A tyrosine on one of its helices, with acidic residues close by and a hydrophobic stretch beyond, marked the site on this bacterial HEAT repeat domain-containing protein. The binder was a nanobody. All structures were modelled, and each reported effect rested on a computed assessment of the interface, not on measurement.

Target: MTIIDKLATSLHRKDEGPNQELAKEIANRDDRAAVKELVDNLHHSDKNIQSDCIKVLYEIGDLQPSLIAEYIQEFVAMLDHKNNRLVWGL

Starting nanobody: QVQLVQSGGGLVQAGGSLRLSCAASVRLSRYGMDGWYRQAPGKQRELVADILGGGGTIYADSGKGRFTISRDNAKNTVYLQMNRLKPEDTAVYYCHALDASDGITAAWGQGTQVTVSS

Here is the predicted structure of the unmutated complex.
Amino acid sequence: MTIIDKLATSLHRKDEGPNQELAKEIANRDDRAAVKELVDNLHHSDKNIQSDCIKVLYEIGDLQPSLIAEYIQEFVAMLDHKNNRLVWGL
Amino acid sequence: QVQLVQSGGGLVQAGGSLRLSCAASVRLSRYGMDGWYRQAPGKQRELVADILGGGGTIYADSGKGRFTISRDNAKNTVYLQMNRLKPEDTAVYYCHALDASDGITAAWGQGTQVTVSS
Repeated sequence: MTIIDKLATSLHRKDEGPNQELAKEIANRDDRAAVKELVDNLHHSDKNIQSDCIKVLYEIGDLQPSLIAEYIQEFVAMLDHKNNRLVWGL
Repeated sequence: QVQLVQSGGGLVQAGGSLRLSCAASVRLSRYGMDGWYRQAPGKQRELVADILGGGGTIYADSGKGRFTISRDNAKNTVYLQMNRLKPEDTAVYYCHALDASDGITAAWGQGTQVTVSS
């Protein structure tokens, strides 16, 4: 079972419970490979999977920021691109 | 639709302190993140600090130990306290806000110049 299989979307859930539980599991185990898998799936073709990955990464960051620190600039760039509302300074 | 209004910044001597503020027009959710990036002449934009919806903080090495990010949720305002400033901290500082709740909301502040003289 992959990290993607544990996301709320993969479990056919509409609530954040599965994503929050997955984030706690990853943070508690200091699972850096799982964090990388979530980051790699920020480009997933299914928008619901992308959204769940982003939310799990946020939840992990709230529990143990060091797990996502090395990815934070890439994460910010990805979210800005998806929003397509980025207004870069003067 | 989120608008960010920056304040603070300016000219300070090395060793001095500044506090930057960034007020948001709406409160970000638990899936929100606020922070600062900076860009010096001839350099790429770089992270300074971020604060997550649950209070987790992330600092770039360049300001670690000297800079403190904090948030006042009642005012929807994020602060960057910069102490023991060095000439190499001279840059334009941009705040940003992201929220990945129902849709991705992203905004950048207008930028403020910080100049640290030796």

Numbering ran sequentially along each chain, without an antibody scheme. Edited binder positions 31–34 lay in CDR1, 50–58 in CDR2 and 96–106 in CDR3. Each mutant was built on the parent sequence, the best design up to then, and its edits were dropped unless described as kept.

The first mutant was Y31T+G53K+A100P+T105A. Binder Y31 had packed against target K55, Y58 and E59, hydrogen-bonding to the latter two; A100 had met Y58, while G53 and T105 grazed target D62 and N83. Should these edits be adopted, the prediction ran, the target would be held more weakly. No reliable pose emerged, possibly because threonine could not replace the broad tyrosine ring.

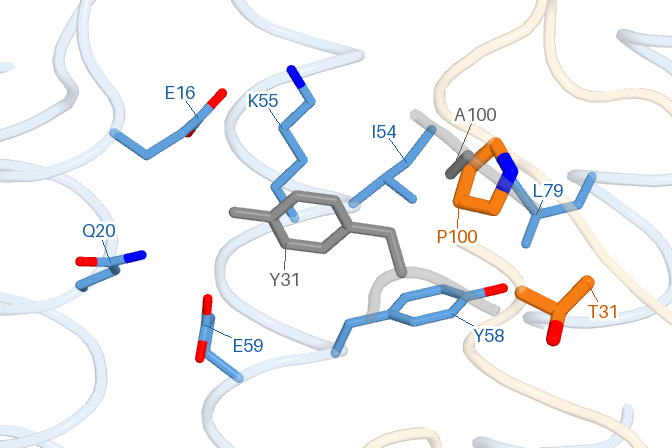
Y31T and A100P overlaid on the parent's pose near target K55, Y58 and E59, with old side chains gray, new ones orange and target residues blue. In every panel, a dashed line is a polar contact in that particular model; some don't hold up in repeat predictions, and the text doesn't count them.

Y31M+M33F+I58D+I104T changed Y31 along with M33, which lay against target Y58, I72, F75 and V76. Binder I58 had covered target I68, A69 and I72, and the I104 backbone had bonded to target N83. Due to these edits, the predicted interaction was severely undermined. Placement became uncertain; aspartate on a hydrophobic patch was one plausible cause.

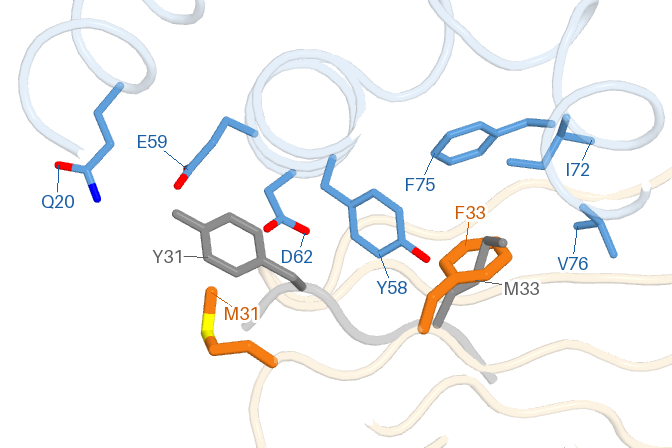
M33F and Y31M overlaid on the parent's pose near target Y58, E59 and I72.

M33N altered only the methionine facing target Y58, I72, F75 and V76. It yielded a binder expected to grip far less firmly than the parent sequence. The model found no dependable pose, suggesting that a short polar amide suited this greasy surface poorly.

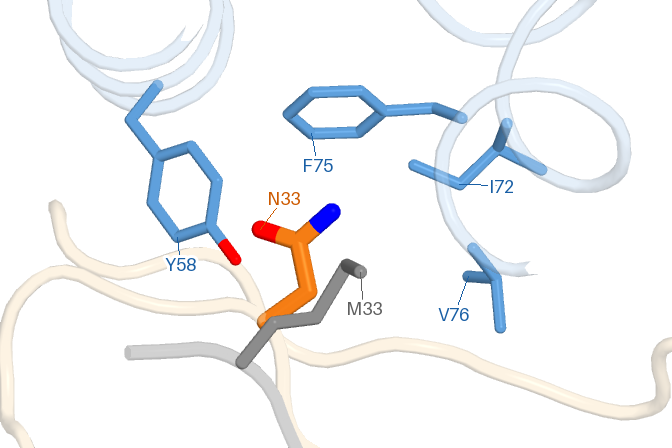
M33N overlaid on the parent's pose near target Y58, I72, F75 and V76.

L52G removed a CDR2 side chain that had rested on target G61. With this edit, the modelled grip was worse. The binder had no settled position, probably because a glycine in the target leaves room that needs a side chain to fill it.

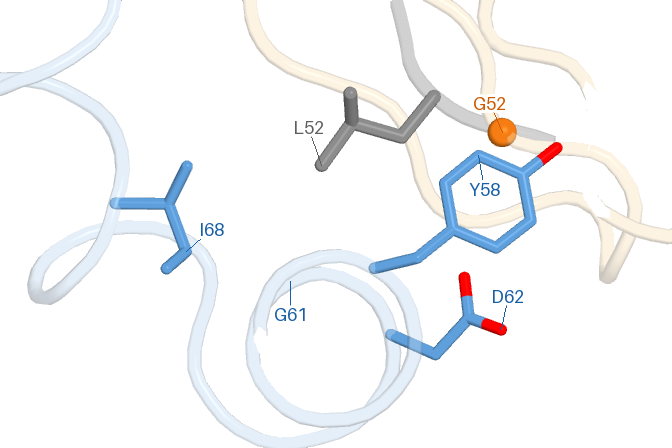
L52G beside target Y58, G61 and D62.

L52F+G55N+A100V changed that same leucine, a glycine skimming target D62 and the alanine on target Y58. The target was predicted to be held more tightly, and the edits were kept. F52 spread across target Y58, G61 and D62, the N55 backbone bonded to D62, and V100 reached target I54 and L79. Binder R30, G32 and G53 gained backbone bonds to Y58 as Y31 lost its own. Fuller packing may have helped, though no edit could be credited alone.

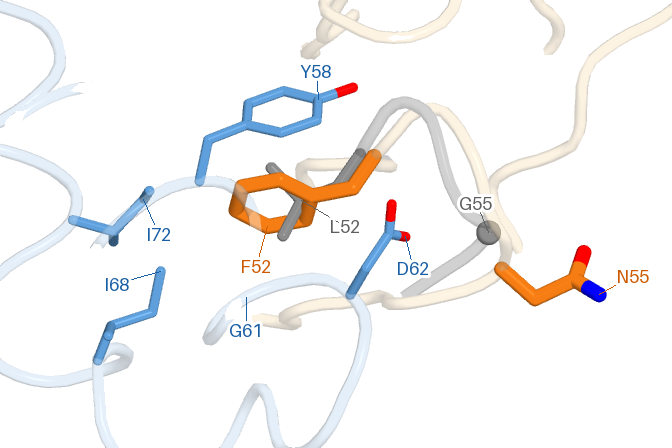
L52F and G55N beside target Y58, G61 and D62.

In G32A+M33L+G53S+A106S, both glycines had bonded to target Y58 through their backbones, M33 had touched target I72, and A106 had sat against target D80 and N83. The computed interaction was reinforced, and this became the parent sequence. The backbone bonds to Y58 survived, S53 added hydrogen bonds to Y58 and D62, and S106 bonded to D80 and N83, while L33 made only light contact. Small hydroxyl groups plausibly satisfied polar partners without crowding them.

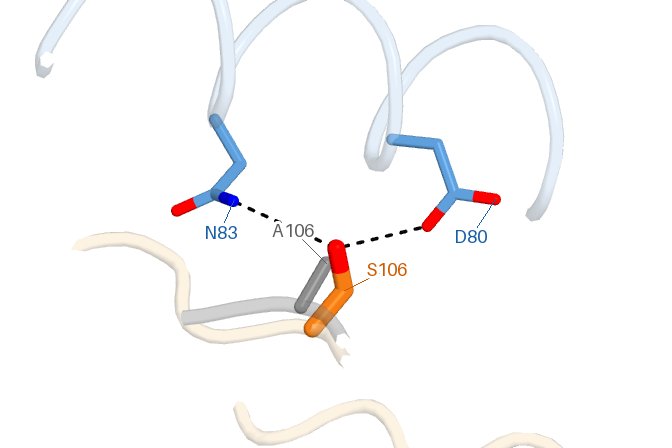
A106S beside target D80 and N83.

G54D replaced a CDR2 glycine whose backbone bonded to target D62. It yielded a binder with a much weaker predicted grip. No trustworthy pose remained. The turn may have needed glycine's small size or flexibility, and a carboxylate beside D62 would add repulsion.

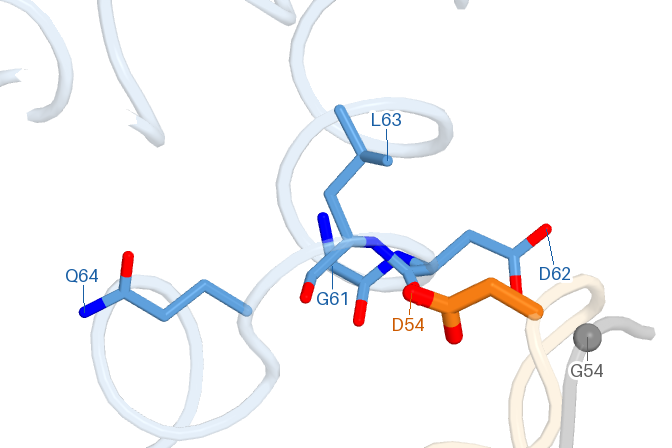
G54D overlaid on the parent's pose near target G61, D62 and L63.

D50E+I58V+I104L+T105L changed binder I58, on target P65, A69 and I72, and I104, on target L79, K82 and N83; D50 and T105 had only brushed I72 and N83. With these edits, the binder was expected to grip worse. E50 packed against I72 and L104 retained its neighbours, but V58 held only A69. That thinner coverage, with the loss of R30 and A32 backbone bonds to target Y58, may have been the cost.

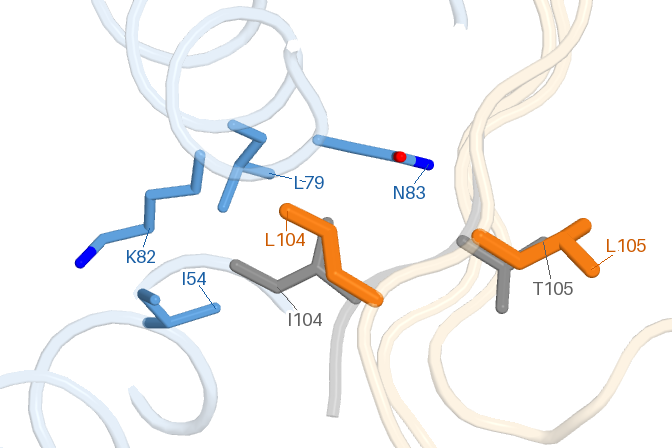
I104L and T105L beside target L79, K82 and N83.

Y31K+G56L+S101V replaced the tyrosine on target Y58 and E59, a glycine just reaching target D62 and P65, and a serine with a backbone bond to target K55. The modelled hold was far weaker. L56 met target L63 and P65, and V101 lost steady contact. K31 formed a salt bridge with E59 while binder R30 lost its own, so the lysine seemingly only displaced an existing pairing.

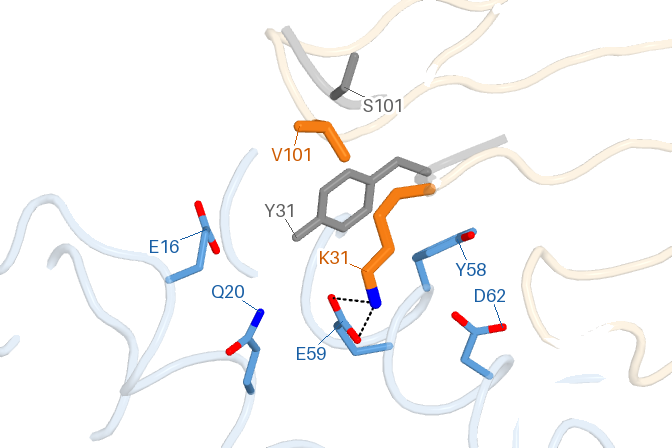
Y31K and S101V, with target Y58, E59 and D62.

H96S+I104V+S106D altered CDR3, where H96 and S106 had hydrogen-bonded to target D80 and I104 had lain on target L79, K82 and N83. The predicted interaction was badly undermined. The pose shifted, V104 came away, and D106 paired with target R85. Losing the bonds to D80, and bringing an acid near it, probably outweighed that new salt bridge.

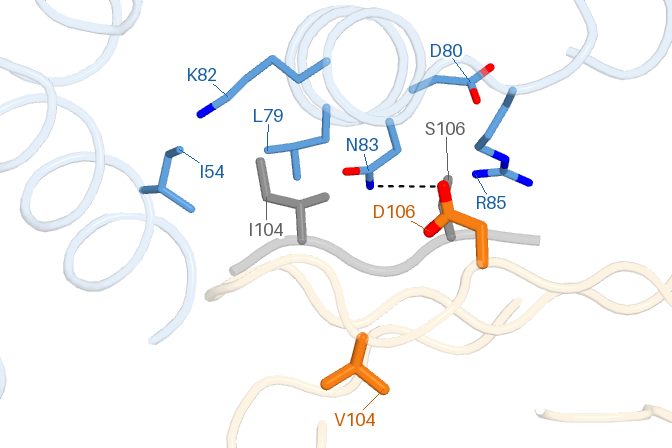
S106D and I104V, with target D80, N83 and R85.

N55F changed a CDR2 residue that by then only grazed target D62. It yielded a binder computed to grip less firmly. F55 packed on target G61, but the pose moved, and binder R30 and L47 lost backbone bonds to target Y58 and Q73. The ring apparently could not fit without repositioning the nanobody.

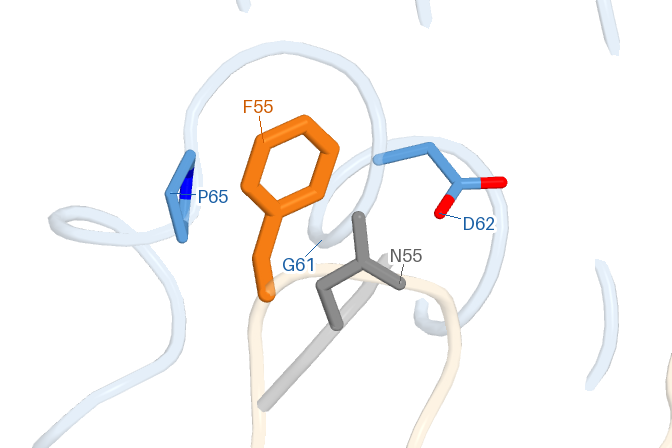
N55F near target G61, D62 and P65, with the parent laid onto the new pose.

S53G+G54L+T105V replaced the serine bonded to target Y58 and D62, the glycine bonded to D62, and the threonine at the edge of target N83. With these edits, the expected grip was much worse. The binder could not be placed reliably, perhaps because the CDR2 turn both lost a hydroxyl and gained bulk.

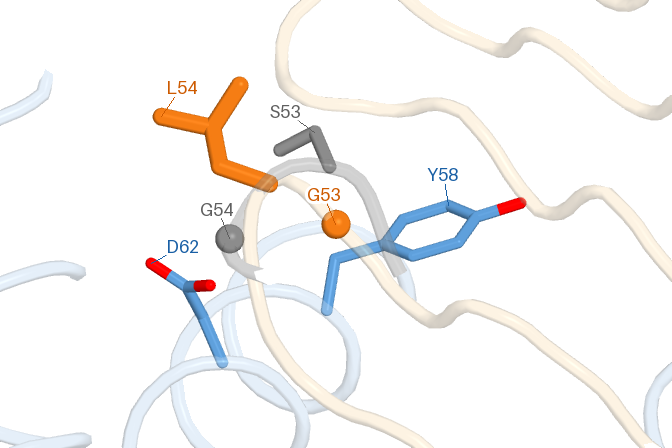
S53G and G54L beside target Y58 and D62.

In Y31R+T57D+I58Q+L98S, binder Y31 had met target Y58 and E59, T57 had skimmed target P65, I58 had covered P65, A69 and I72, and L98 had touched target L79. The target was predicted to be held far more weakly. No convincing pose appeared; turning several hydrophobic contacts polar at once was a likely reason.

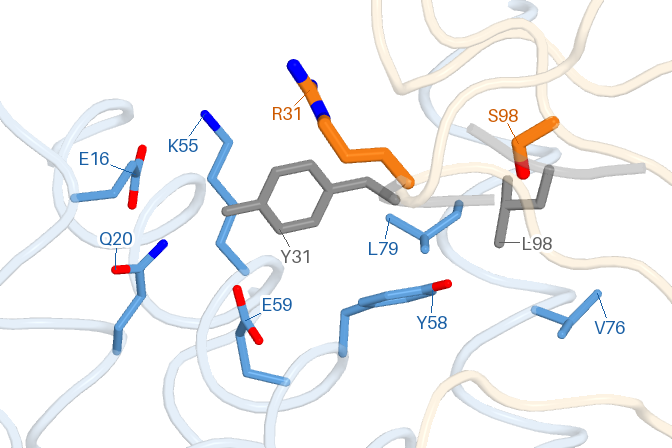
Y31R and L98S overlaid on the parent's pose near target Y58, E59 and L79.

D34M changed a CDR1 residue with no steady target contact. Due to this edit, the modelled interaction was reinforced, and it was kept. M34 made no steady contact either, but the binder's N55 and G56 backbones bonded to target D62 and I58 reached target I68, while framework bonds to target Q73 and D80 were lost. The effect seemed indirect, and the contacts did not reveal its cause.

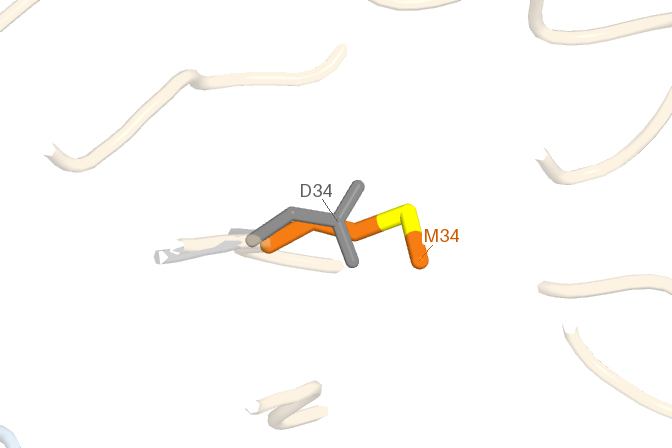
D34M, with no target residue close enough to be drawn.

A32Y+F52L+I104V changed the alanine bonded to target Y58, the ring across target Y58, G61 and D62, and the isoleucine on target L79, K82 and N83. It yielded a binder predicted to grip far less firmly. Y32 preserved the backbone bond, but L52 no longer reached D62 and V104 only brushed N83. Reduced coverage at 52 or bulk at 32 could have been responsible.

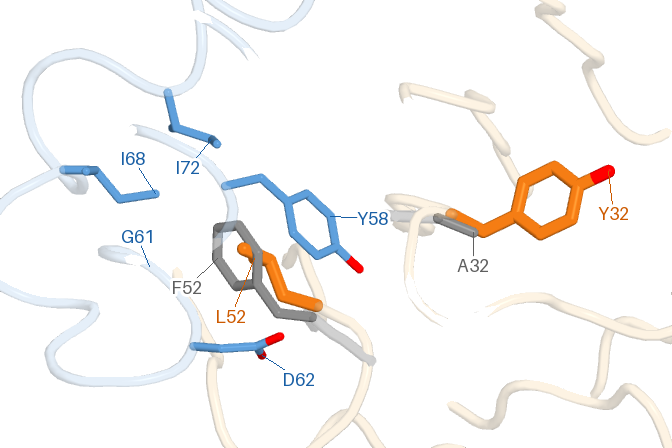
F52L and A32Y beside target Y58, G61 and D62.

In Y31D+G54A+I58L, binder Y31 had lain on target K55, Y58 and E59, G54 had bonded to target D62, and I58 had spanned target P65, I68, A69 and I72. The computed grip was much worse. A54 retained its backbone bond and L58 lost I68, while D31 sat close to E59, where like charges presumably repelled.

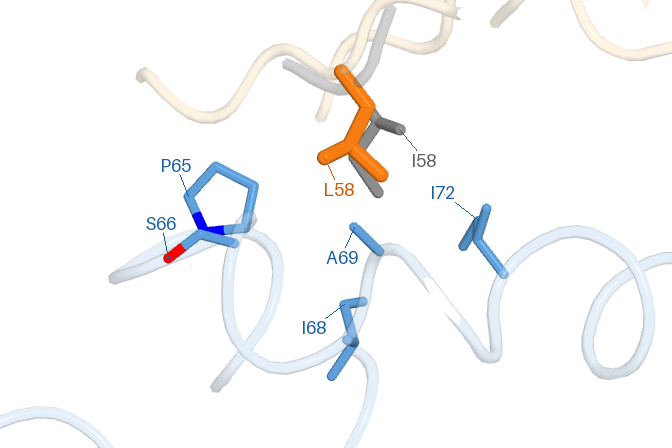
I58L beside target P65, I68, A69 and I72.

A32R+L33H+L98V+G103M replaced the alanine bonded to target Y58, leucines brushing Y58, I72 and V76 (L33) and packing on target V76 and L79 (L98), and a glycine without steady contact. A far weaker hold was expected. H33 met Y58 and M103 reached target N84, R85 and L86, but V98 lost V76. Binder positions 30, 32 and 53 lost their backbone bonds to Y58, which likely mattered more than the gains.

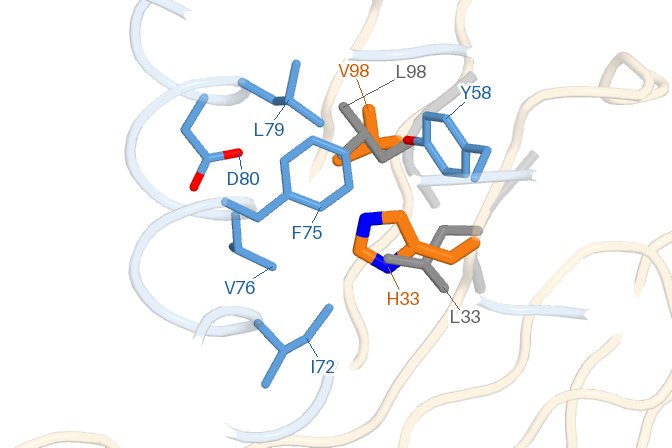
L33H and L98V beside target Y58, V76 and L79.

L33I+G54A+H96Q changed that lightly touching L33, the glycine bonded to target D62, and the histidine bonded to and packed against target D80. The predicted interaction was greatly undermined. I33 pressed on target Y58 and A54 on D62, while Q96 scarcely reached D80. The same backbone bonds to Y58 vanished, perhaps through crowding.

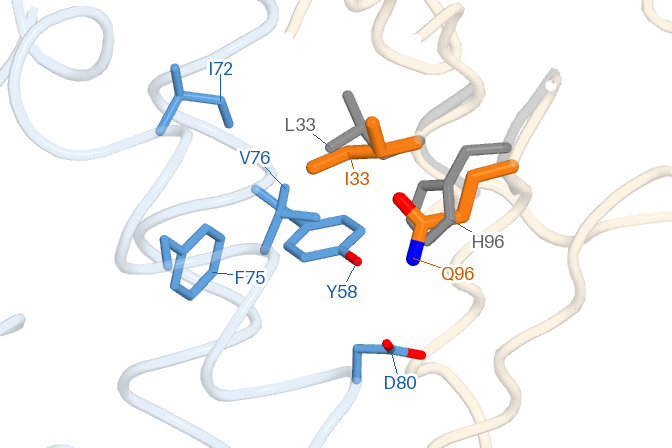
L33I and H96Q beside target Y58, V76 and D80.

I104S replaced the CDR3 isoleucine on target L79, K82 and N83. It yielded a binder modelled to grip about as firmly, and the parent sequence stayed. S104 only grazed N83, so the packing at this edge appeared dispensable.

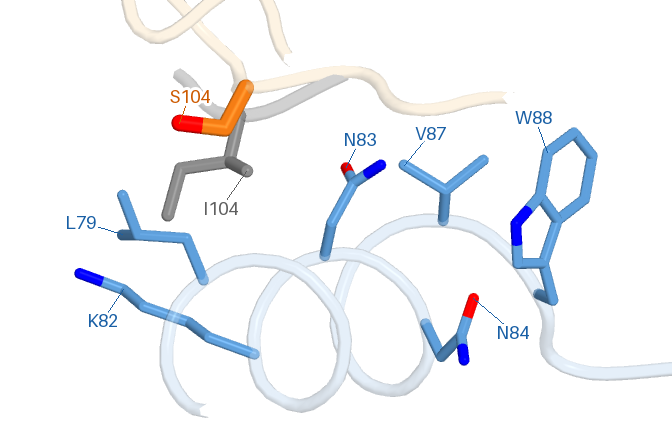
I104S beside target L79, K82 and N83.

The best design carried G32A+M33L+D34M+L52F+G53S+G55N+A100V+A106S. Its predicted interface was confident and far better than the starting one.

Final nanobody: QVQLVQSGGGLVQAGGSLRLSCAASVRLSRYALMGWYRQAPGKQRELVADIFSGNGTIYADSGKGRFTISRDNAKNTVYLQMNRLKPEDTAVYYCHALDVSDGITSAWGQGTQVTVSS

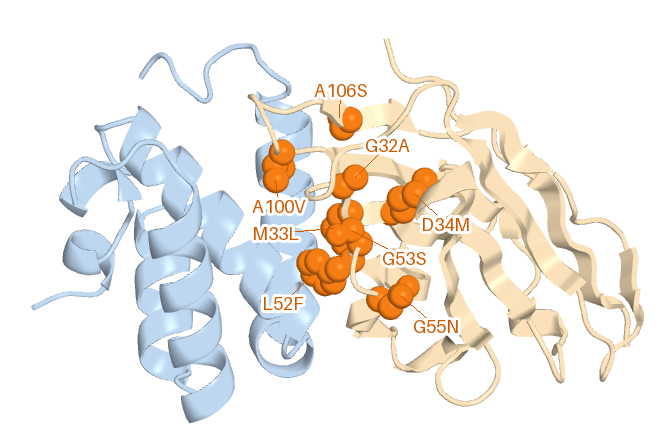
The final complex, target pale blue and binder pale orange, with side chains that differ from the start as orange spheres.

Overall, the predictions favored a binder built around target Y58 and D62. Y58 took backbone bonds from binder R30, A32 and S53, with Y31 and F52 packed against it, while target E59 paired with R30 and Y31. D62 suited a compact CDR2 turn with serine at 53 and glycine at 54. The target's hydrophobic stretch from P65 to L79 favored aliphatic side chains at binder 33, 58 and 98, and target D80 favored hydrogen-bonding partners at 96 and 106. Methionine beat aspartate at 34, whereas 104 tolerated serine.

Single edits argued against asparagine at 33, glycine at 52, aspartate at 54 and phenylalanine at 55. Combined edits suggested, less certainly, avoiding replacements for Y31, I58 or G54, acids near target E59 or D80, and new peripheral contacts gained at the expense of the bonds to Y58.